# Binding a mixed nonpolar and charged surface on a GFA family protein

A surface that sets methionines beside arginines and exposed backbone poses a chemical problem: a binder has to cover the greasy side chains while replacing the water it strips from polar groups. This site, on a GFA family protein from Mesorhizobium, was such a surface, and the binder was a helical miniprotein of 86 residues.

Target sequence: MAHDPIDTLGKATRHNMLVKAECSCGNVRYCRSADLMMVYGGGADPLKLKFDCSRCKPQITITLLEVHPEHLPKRLMIHKPMKGPDGKIHWHTERFRG

Starting binder: SEEEEEEEDDDERLMFLLMMILEYSYEQLEQFARNFVDDFDDVDELERYIRRIERVIRRRRLNTPKTRYMIRLLRELLREKKKKQQ

Backbone model:
């Protein structure tokens, strides 16, 4: 507990962390901190991000995960936000490679 | 040798981060670099991190047009950040 808290997406990116968003309905999304930083900014608090669930409007639990590069699961799918020219955020899914 | 092991672990994490951002477009790389630099309060820490990136690029043979562009941009942003502290 003597570590500097990871309270910004910039800090989470430096540690190559994943942001896990879990909906009470059981849906889970994993995002790269760097991908989130591109949309929400480096100063944004990853634990205060807003995620929508397509099935319901439930409580979302957000967790930061440190991932060891050599033991990364190859079947993991990543959700990646991208801001379109209309200013709206569109989400893509891709295979997590690191 | 304990210091060397910790540096290699940190360099490996940085290598995977670099491999991920190499899939970004040049526009996305610029946006990434600006957000990344803005989150640093200490310019000396930022400069040390950039030197680590340069070392990893060299050791892992990741010297590509994108990584060269990213380094040039990061160093320009570092210069700008140093000026604002004066």
């Amino acid at each position: 507990m003597a570590h500097d808290p990871i309270d910004t997406l910039g800090k989470a990116t430096r540690h190559n962390m994943l942001v896990k968003a879990e909906c009470s309905c059981g849906n889970v999304r994993y995002c790269r901190s760097a991908d989130l930083m591109m949309v929400y900014g480096g100063g944004a608090d990853p634990l205060k991000l807003k995620f929508d669930c397509s099935r319901c409007k439930p409580q979302i639990t957000i967790t930061l995960l440190e991932v060891h590069p050599e033991h990364l699961p190859k079947r993991l799918m990543i959700h990646k936000p991208m801001k379109g020219p209309d200013g709206k955020i569109h989400w893509h899914t891709e295979r997590f490679r690191g | 040798s304990e210091e060397e092991e910790e540096e290699e672990d940190d360099d490996e994490r940085l290598m995977f981060l670099l491999m991920m951002i190499l899939e970004y477009s040049y526009e996305q790389l610029e946006q990434f670099a600006r957000n990344f630099v803005d989150d640093f309060d200490d310019v000396d820490e930022l400069e040390r991190y950039i030197r680590r990136i340069e070392r990893v690029i060299r050791r892992r043979r990741l010297n590509t047009p994108k990584t060269r562009y990213m380094i040039r941009l990061l160093r320009e942003l570092l210069r700008e950040k140093k000026k604002k502290q004066q």

All structures and binding effects here were computed, and would need confirming by experiment. Each mutant was made from the best design so far, the incumbent, and compared with it. Residue numbers refer to the binder unless marked as the target's.

## Helices 3 and 1

Y49F, in helix 3, was predicted to bind more tightly and became the incumbent. The tyrosine had hydrogen-bonded to the backbone of target R14, whereas phenylalanine packed against that residue. The hydroxyl may not have repaid the cost of shedding its water.

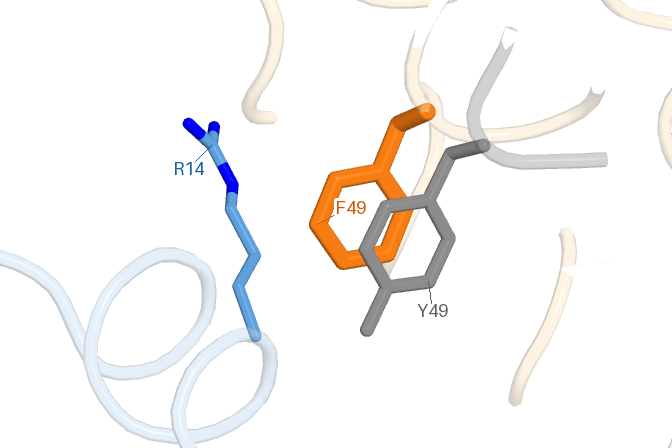
Y49F beside target R14, with the old side chain gray, the new one orange and target residues blue. Here and below, any dashes link polar atoms that lie close in one sampled model; only those that persist from model to model count as bonds in the text.

R13L, in helix 1, was disfavored by the calculation and dropped. Arginine had grazed target H15, N16 and E66; leucine only brushed target N16, and L17 lost its packing on target T13. This polar edge may have been a poor place for a hydrocarbon side chain.

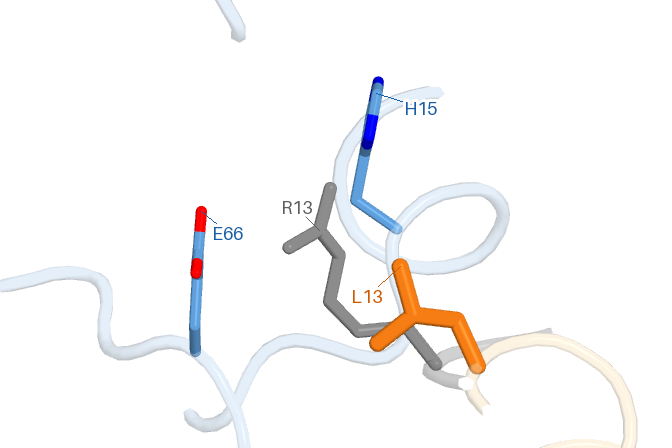
R13L with target H15 and E66.

M20T, further along helix 1, was favored and carried forward. Both side chains packed on target R32, so the contacts did not explain the gain, though a shorter side chain has less flexibility to lose on binding.

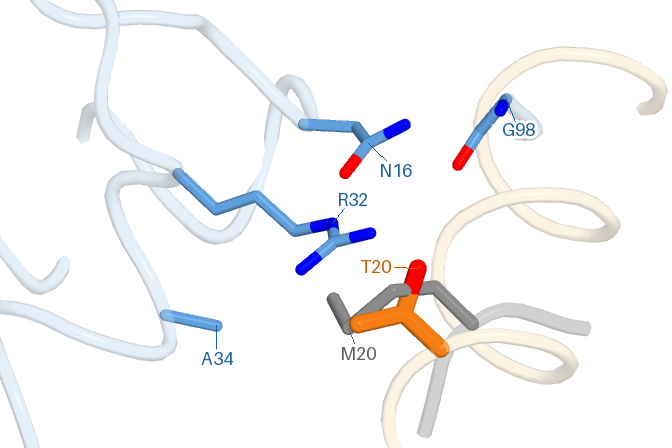
M20T with target N16, R32, A34 and G98.

## Around the target's methionines

N35A, in helix 2, left predicted binding about the same and was not kept. Alanine still packed on target M37 but gave up asparagine's hydrogen bond to the backbone of target G42. Nearby, F32 gained contact with target A34, while Q28 and D39 lost packing on target M38 and T8, respectively.

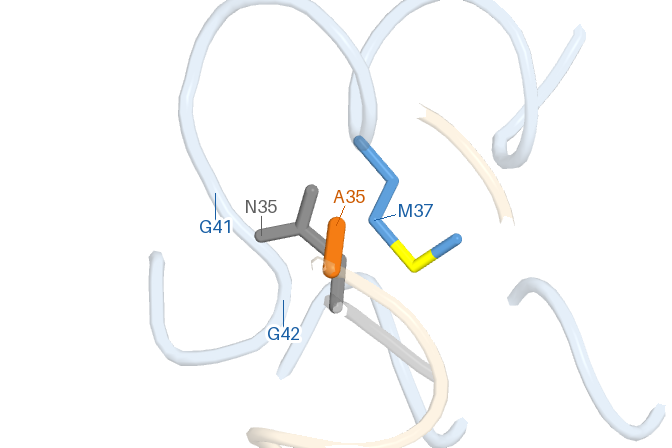
N35A with target M37, G41 and G42.

Y24R, in the loop between helices 1 and 2, was predicted to bind far more weakly and was discarded. Tyrosine had hydrogen-bonded to target D35 and packed on target M38. Arginine formed a salt bridge with that aspartate, but lost the packing and brought positive charge close to target K80. The ion pair probably could not offset those costs.

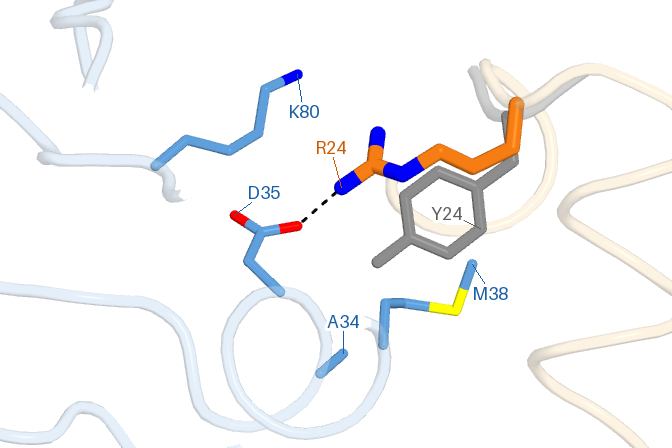
Y24R with target A34, D35, M38 and K80.

L17N/Q31I made no appreciable difference to the prediction, and the incumbent stood. In helix 1, asparagine replaced leucine's packing on target T13 with a hydrogen bond to its backbone, while still touching target N16. In helix 2, isoleucine kept glutamine's packing on target M38 without the hydrogen bond to its backbone. R13 also gained a backbone hydrogen bond to target N16, and F32 a contact with target A34.

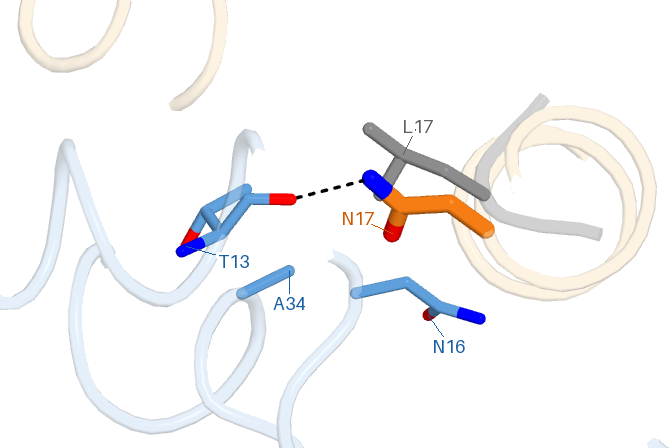
L17N with target T13, N16 and A34.

Q31I alone was predicted to bind more tightly and became the incumbent. Again the hydrogen bond disappeared and the packing on target M38 remained, suggesting that a nonpolar neighbor suited the methionine better than an amide. By inference, L17N had cancelled this benefit in the double mutant.

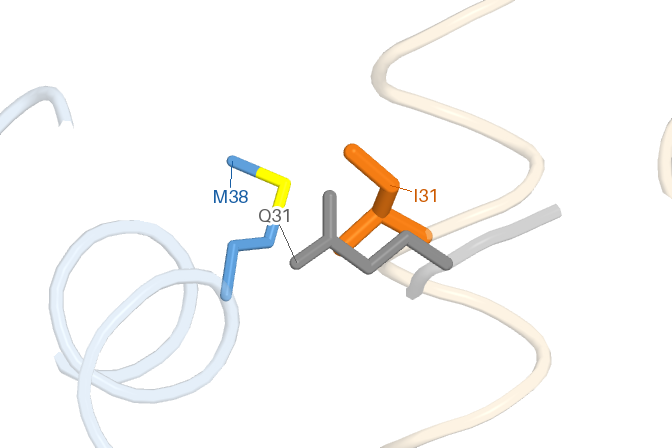
Q31I against target M38.

## The charged borders and helix 2

R13E/E45R was neither favored nor disfavored, and was set aside. Where R13 had made glancing contacts, glutamate packed on target H15 but sat near the like charge of target E66. In helix 3, position 45 traded a salt bridge with target R14 for one with target D4. The two charge reversals may each have been mild, or may have offset one another.

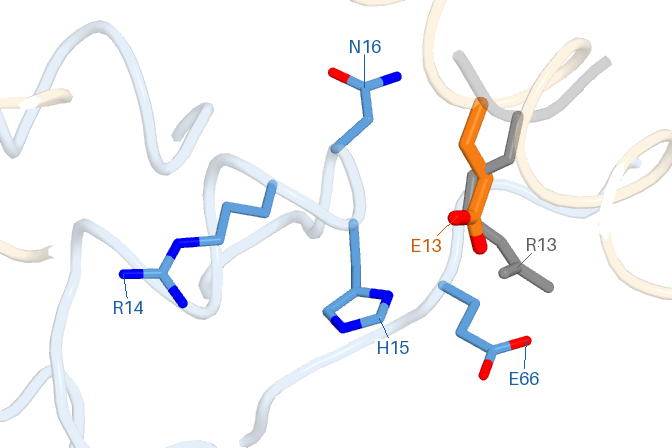
R13E with target R14, H15, N16 and E66.

D39T, in helix 2, was predicted to bind more weakly and was not retained. Aspartate had hydrogen-bonded to target T8 and the backbone of target K11, and formed a salt bridge with target R14. Threonine kept the packing on target G10 and G42 and hydrogen-bonded to the arginine, but lost those three interactions. A lone hydroxyl seemingly could not serve as many partners as a carboxylate.

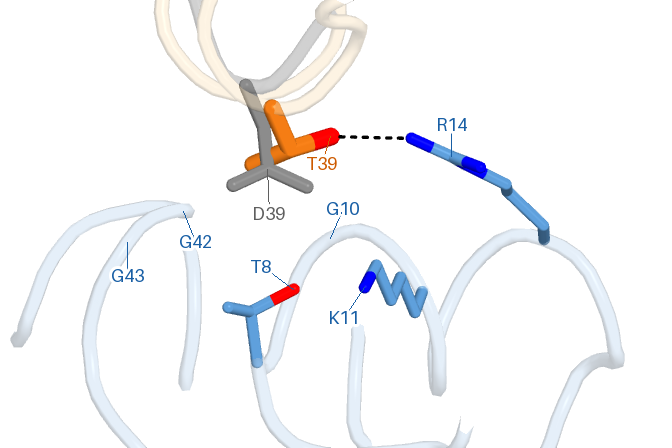
D39T with target T8, G10, K11, R14 and G42.

F16G/Q28E was favored by the calculation, and both substitutions entered the incumbent. In helix 1, glycine gave up phenylalanine's packing on target P69 and lay only loosely against target N16 and G98. In helix 2, glutamate preserved glutamine's packing on target M38 and added a salt bridge to target K80. That bridge was a plausible source of the gain, but neither substitution was tested alone.

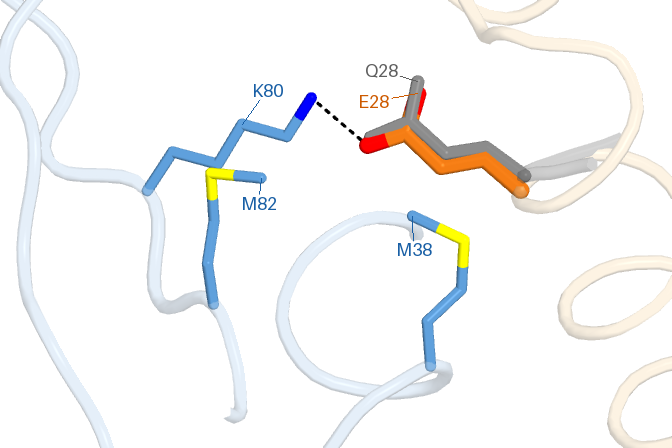
Q28E with target M38, K80 and M82.

N35A, repeated on this new background, again left predicted binding essentially unchanged and was not adopted. Packing on target M37 survived and the hydrogen bond to the backbone of target G42 was lost, so that bond appeared to be worth little.

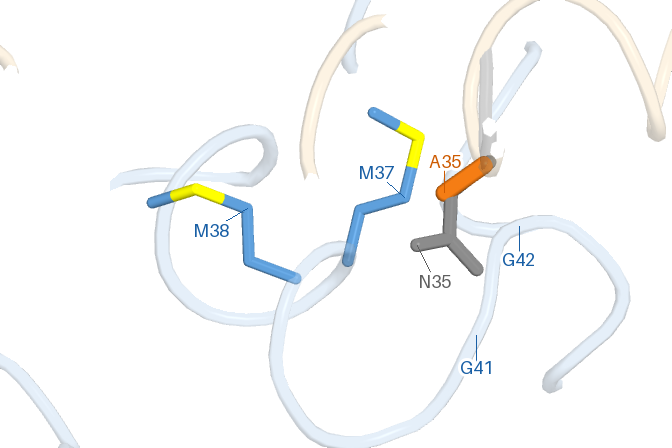
N35A with target M37, M38, G41 and G42.

F32L, in helix 2, was strongly disfavored and dropped. Phenylalanine had spanned target T13, A34, M37 and M38. Leucine no longer reached the threonine, and the salt bridge from E28 to target K80 also disappeared. The broad ring probably both filled this patch and helped seat the helix.

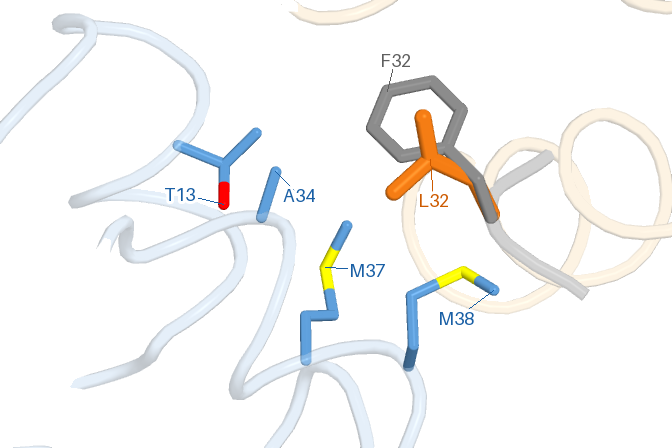
F32L with target T13, A34, M37 and M38.

F36N/D39R was predicted to bind far more weakly and was discarded. F36, in helix 2, had packed on target T13, R14 and M37, next to the polar network of D39. The mutant could not be placed reliably on the target, so its contacts were unknown. Losing the ring and setting an arginine near target R14 could both have hurt, but their shares could not be separated.

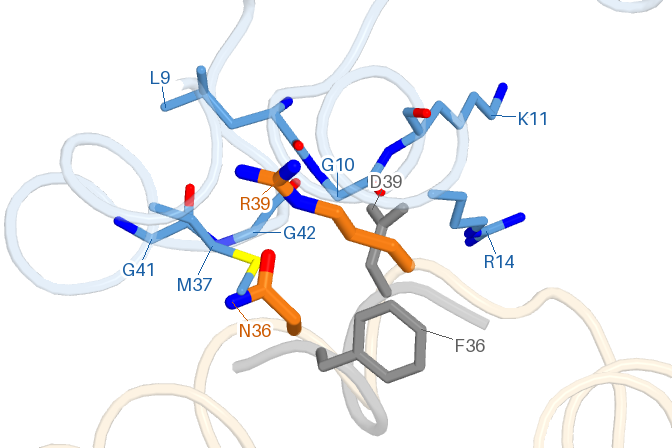
F36N/D39R laid onto the earlier design's pose, with target G10, K11, R14, M37 and G42.

## Along helices 1 and 2

E12R, in helix 1, was neutral in the calculation, and the incumbent stayed. Neither side chain made a lasting contact with the target, which probably explained the indifference to charge.

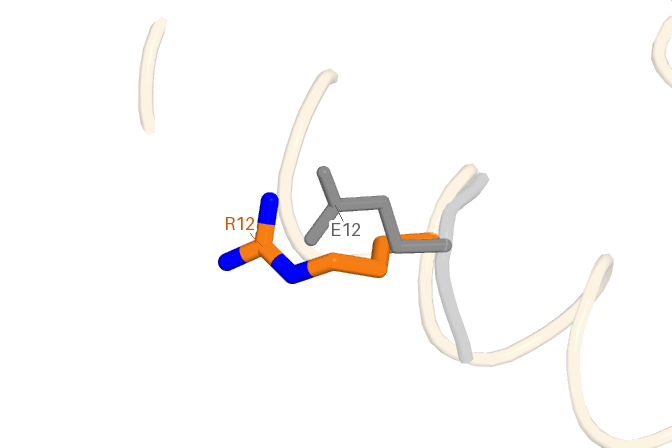
E12R, with no target residue close enough to be drawn.

D9R, about a turn earlier, also left predicted binding much as it was and was not kept. Neither aspartate nor arginine engaged the target consistently.

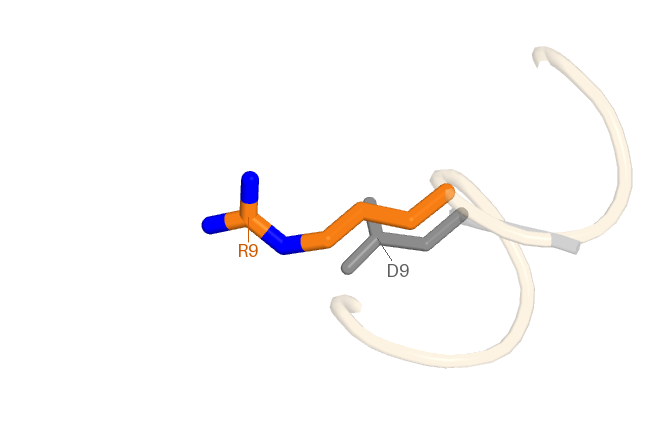
D9R, with no target residue near enough to show.

N35I/F36Y was disfavored and set aside. Isoleucine lost the hydrogen bond to the backbone of target G42 and packed on target M38 as well as M37, while tyrosine kept the phenylalanine's partners. Elsewhere, E28 lost its bridge to target K80, F32 its packing on target A34, and D39 its hydrogen bond to target T8. Since alanine had been tolerated at 35, added bulk at either position, shifting the helix, seemed a likelier cause than the missing amide.

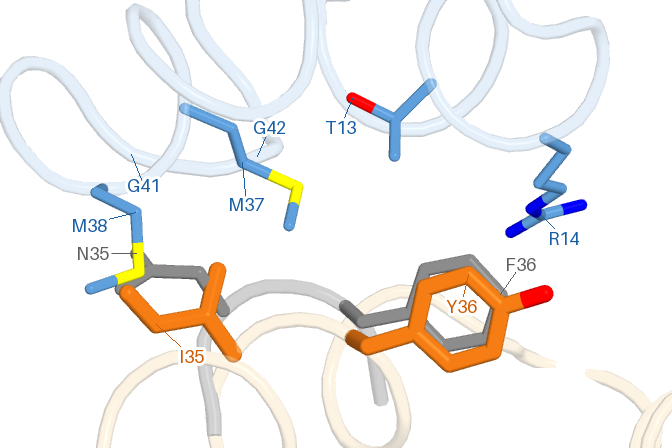
N35I/F36Y with target T13, R14, M37, M38 and G42.

D38G, in helix 2, produced no clear change in predicted binding and was not carried forward. Although it adjoined D39, this position had no stable contact with the target as either residue.

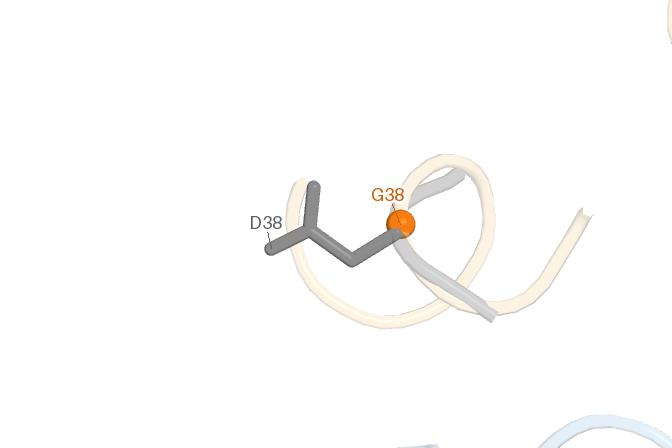
D38G, with no target residue within drawing range.

E23G, in helix 1, was predicted to bind about as tightly as the incumbent, which remained in place. Glycine removed a salt bridge to target R97 and made no sustained contact of its own. Water may have competed well for that ion pair.

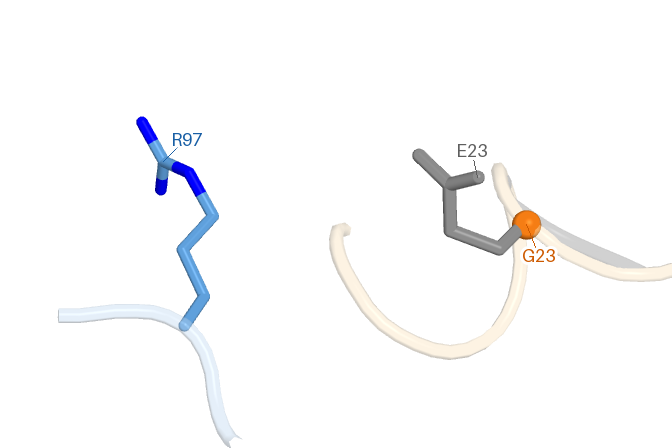
E23G with target R97.

## What this target wants from a binder

The best design combined Y49F, M20T, Q31I and F16G/Q28E. It was predicted to bind far more tightly than the starting binder, with a confidently modelled interface.

Final binder: SEEEEEEEDDDERLMGLLMTILEYSYEELEIFARNFVDDFDDVDELERFIRRIERVIRRRRLNTPKTRYMIRLLRELLREKKKKQQ

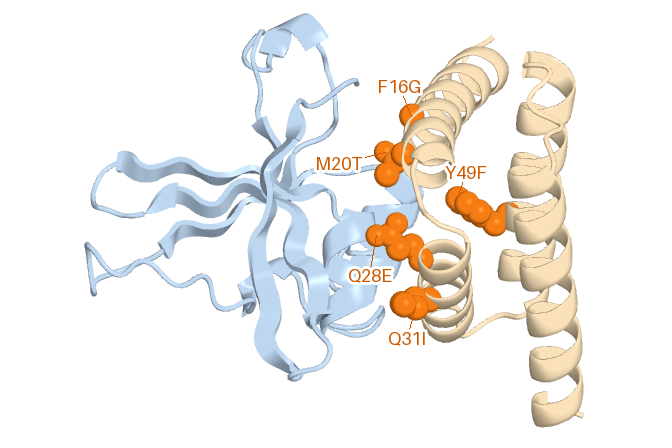
The final complex, with the target pale blue, the binder pale orange and side chains that differ from the start as orange spheres.

The predictions favored nonpolar cover over target T13, A34, M37 and M38: phenylalanine at 32, isoleucine at 31, and tyrosine at 24, which also hydrogen-bonded to target D35. F36 linked this patch to target R14, though it was never varied alone. Around that arginine, the calculation preferred aspartate at 39 and phenylalanine at 49, with F40 and E45 also in contact.

At the edges, the predictions favored threonine over methionine at 20, arginine over leucine at 13 and, by inference, leucine over asparagine at 17. Glutamate at 28, facing target K80, was favored together with glycine at 16. Positions 9, 12, 23 and 38 tolerated the changes tried, as did 35 with alanine.

The calculations argued against shrinking F32, replacing Y24 with a positive charge near target K80, removing the carboxylate at 39, or enlarging 35 and 36 together. Single hydrogen bonds to the target's backbone, from 31, 35 and 49, could be given up at no predicted cost, whereas the broad aromatic contacts of Y24 and F32 and the network around D39 appeared to carry the interface.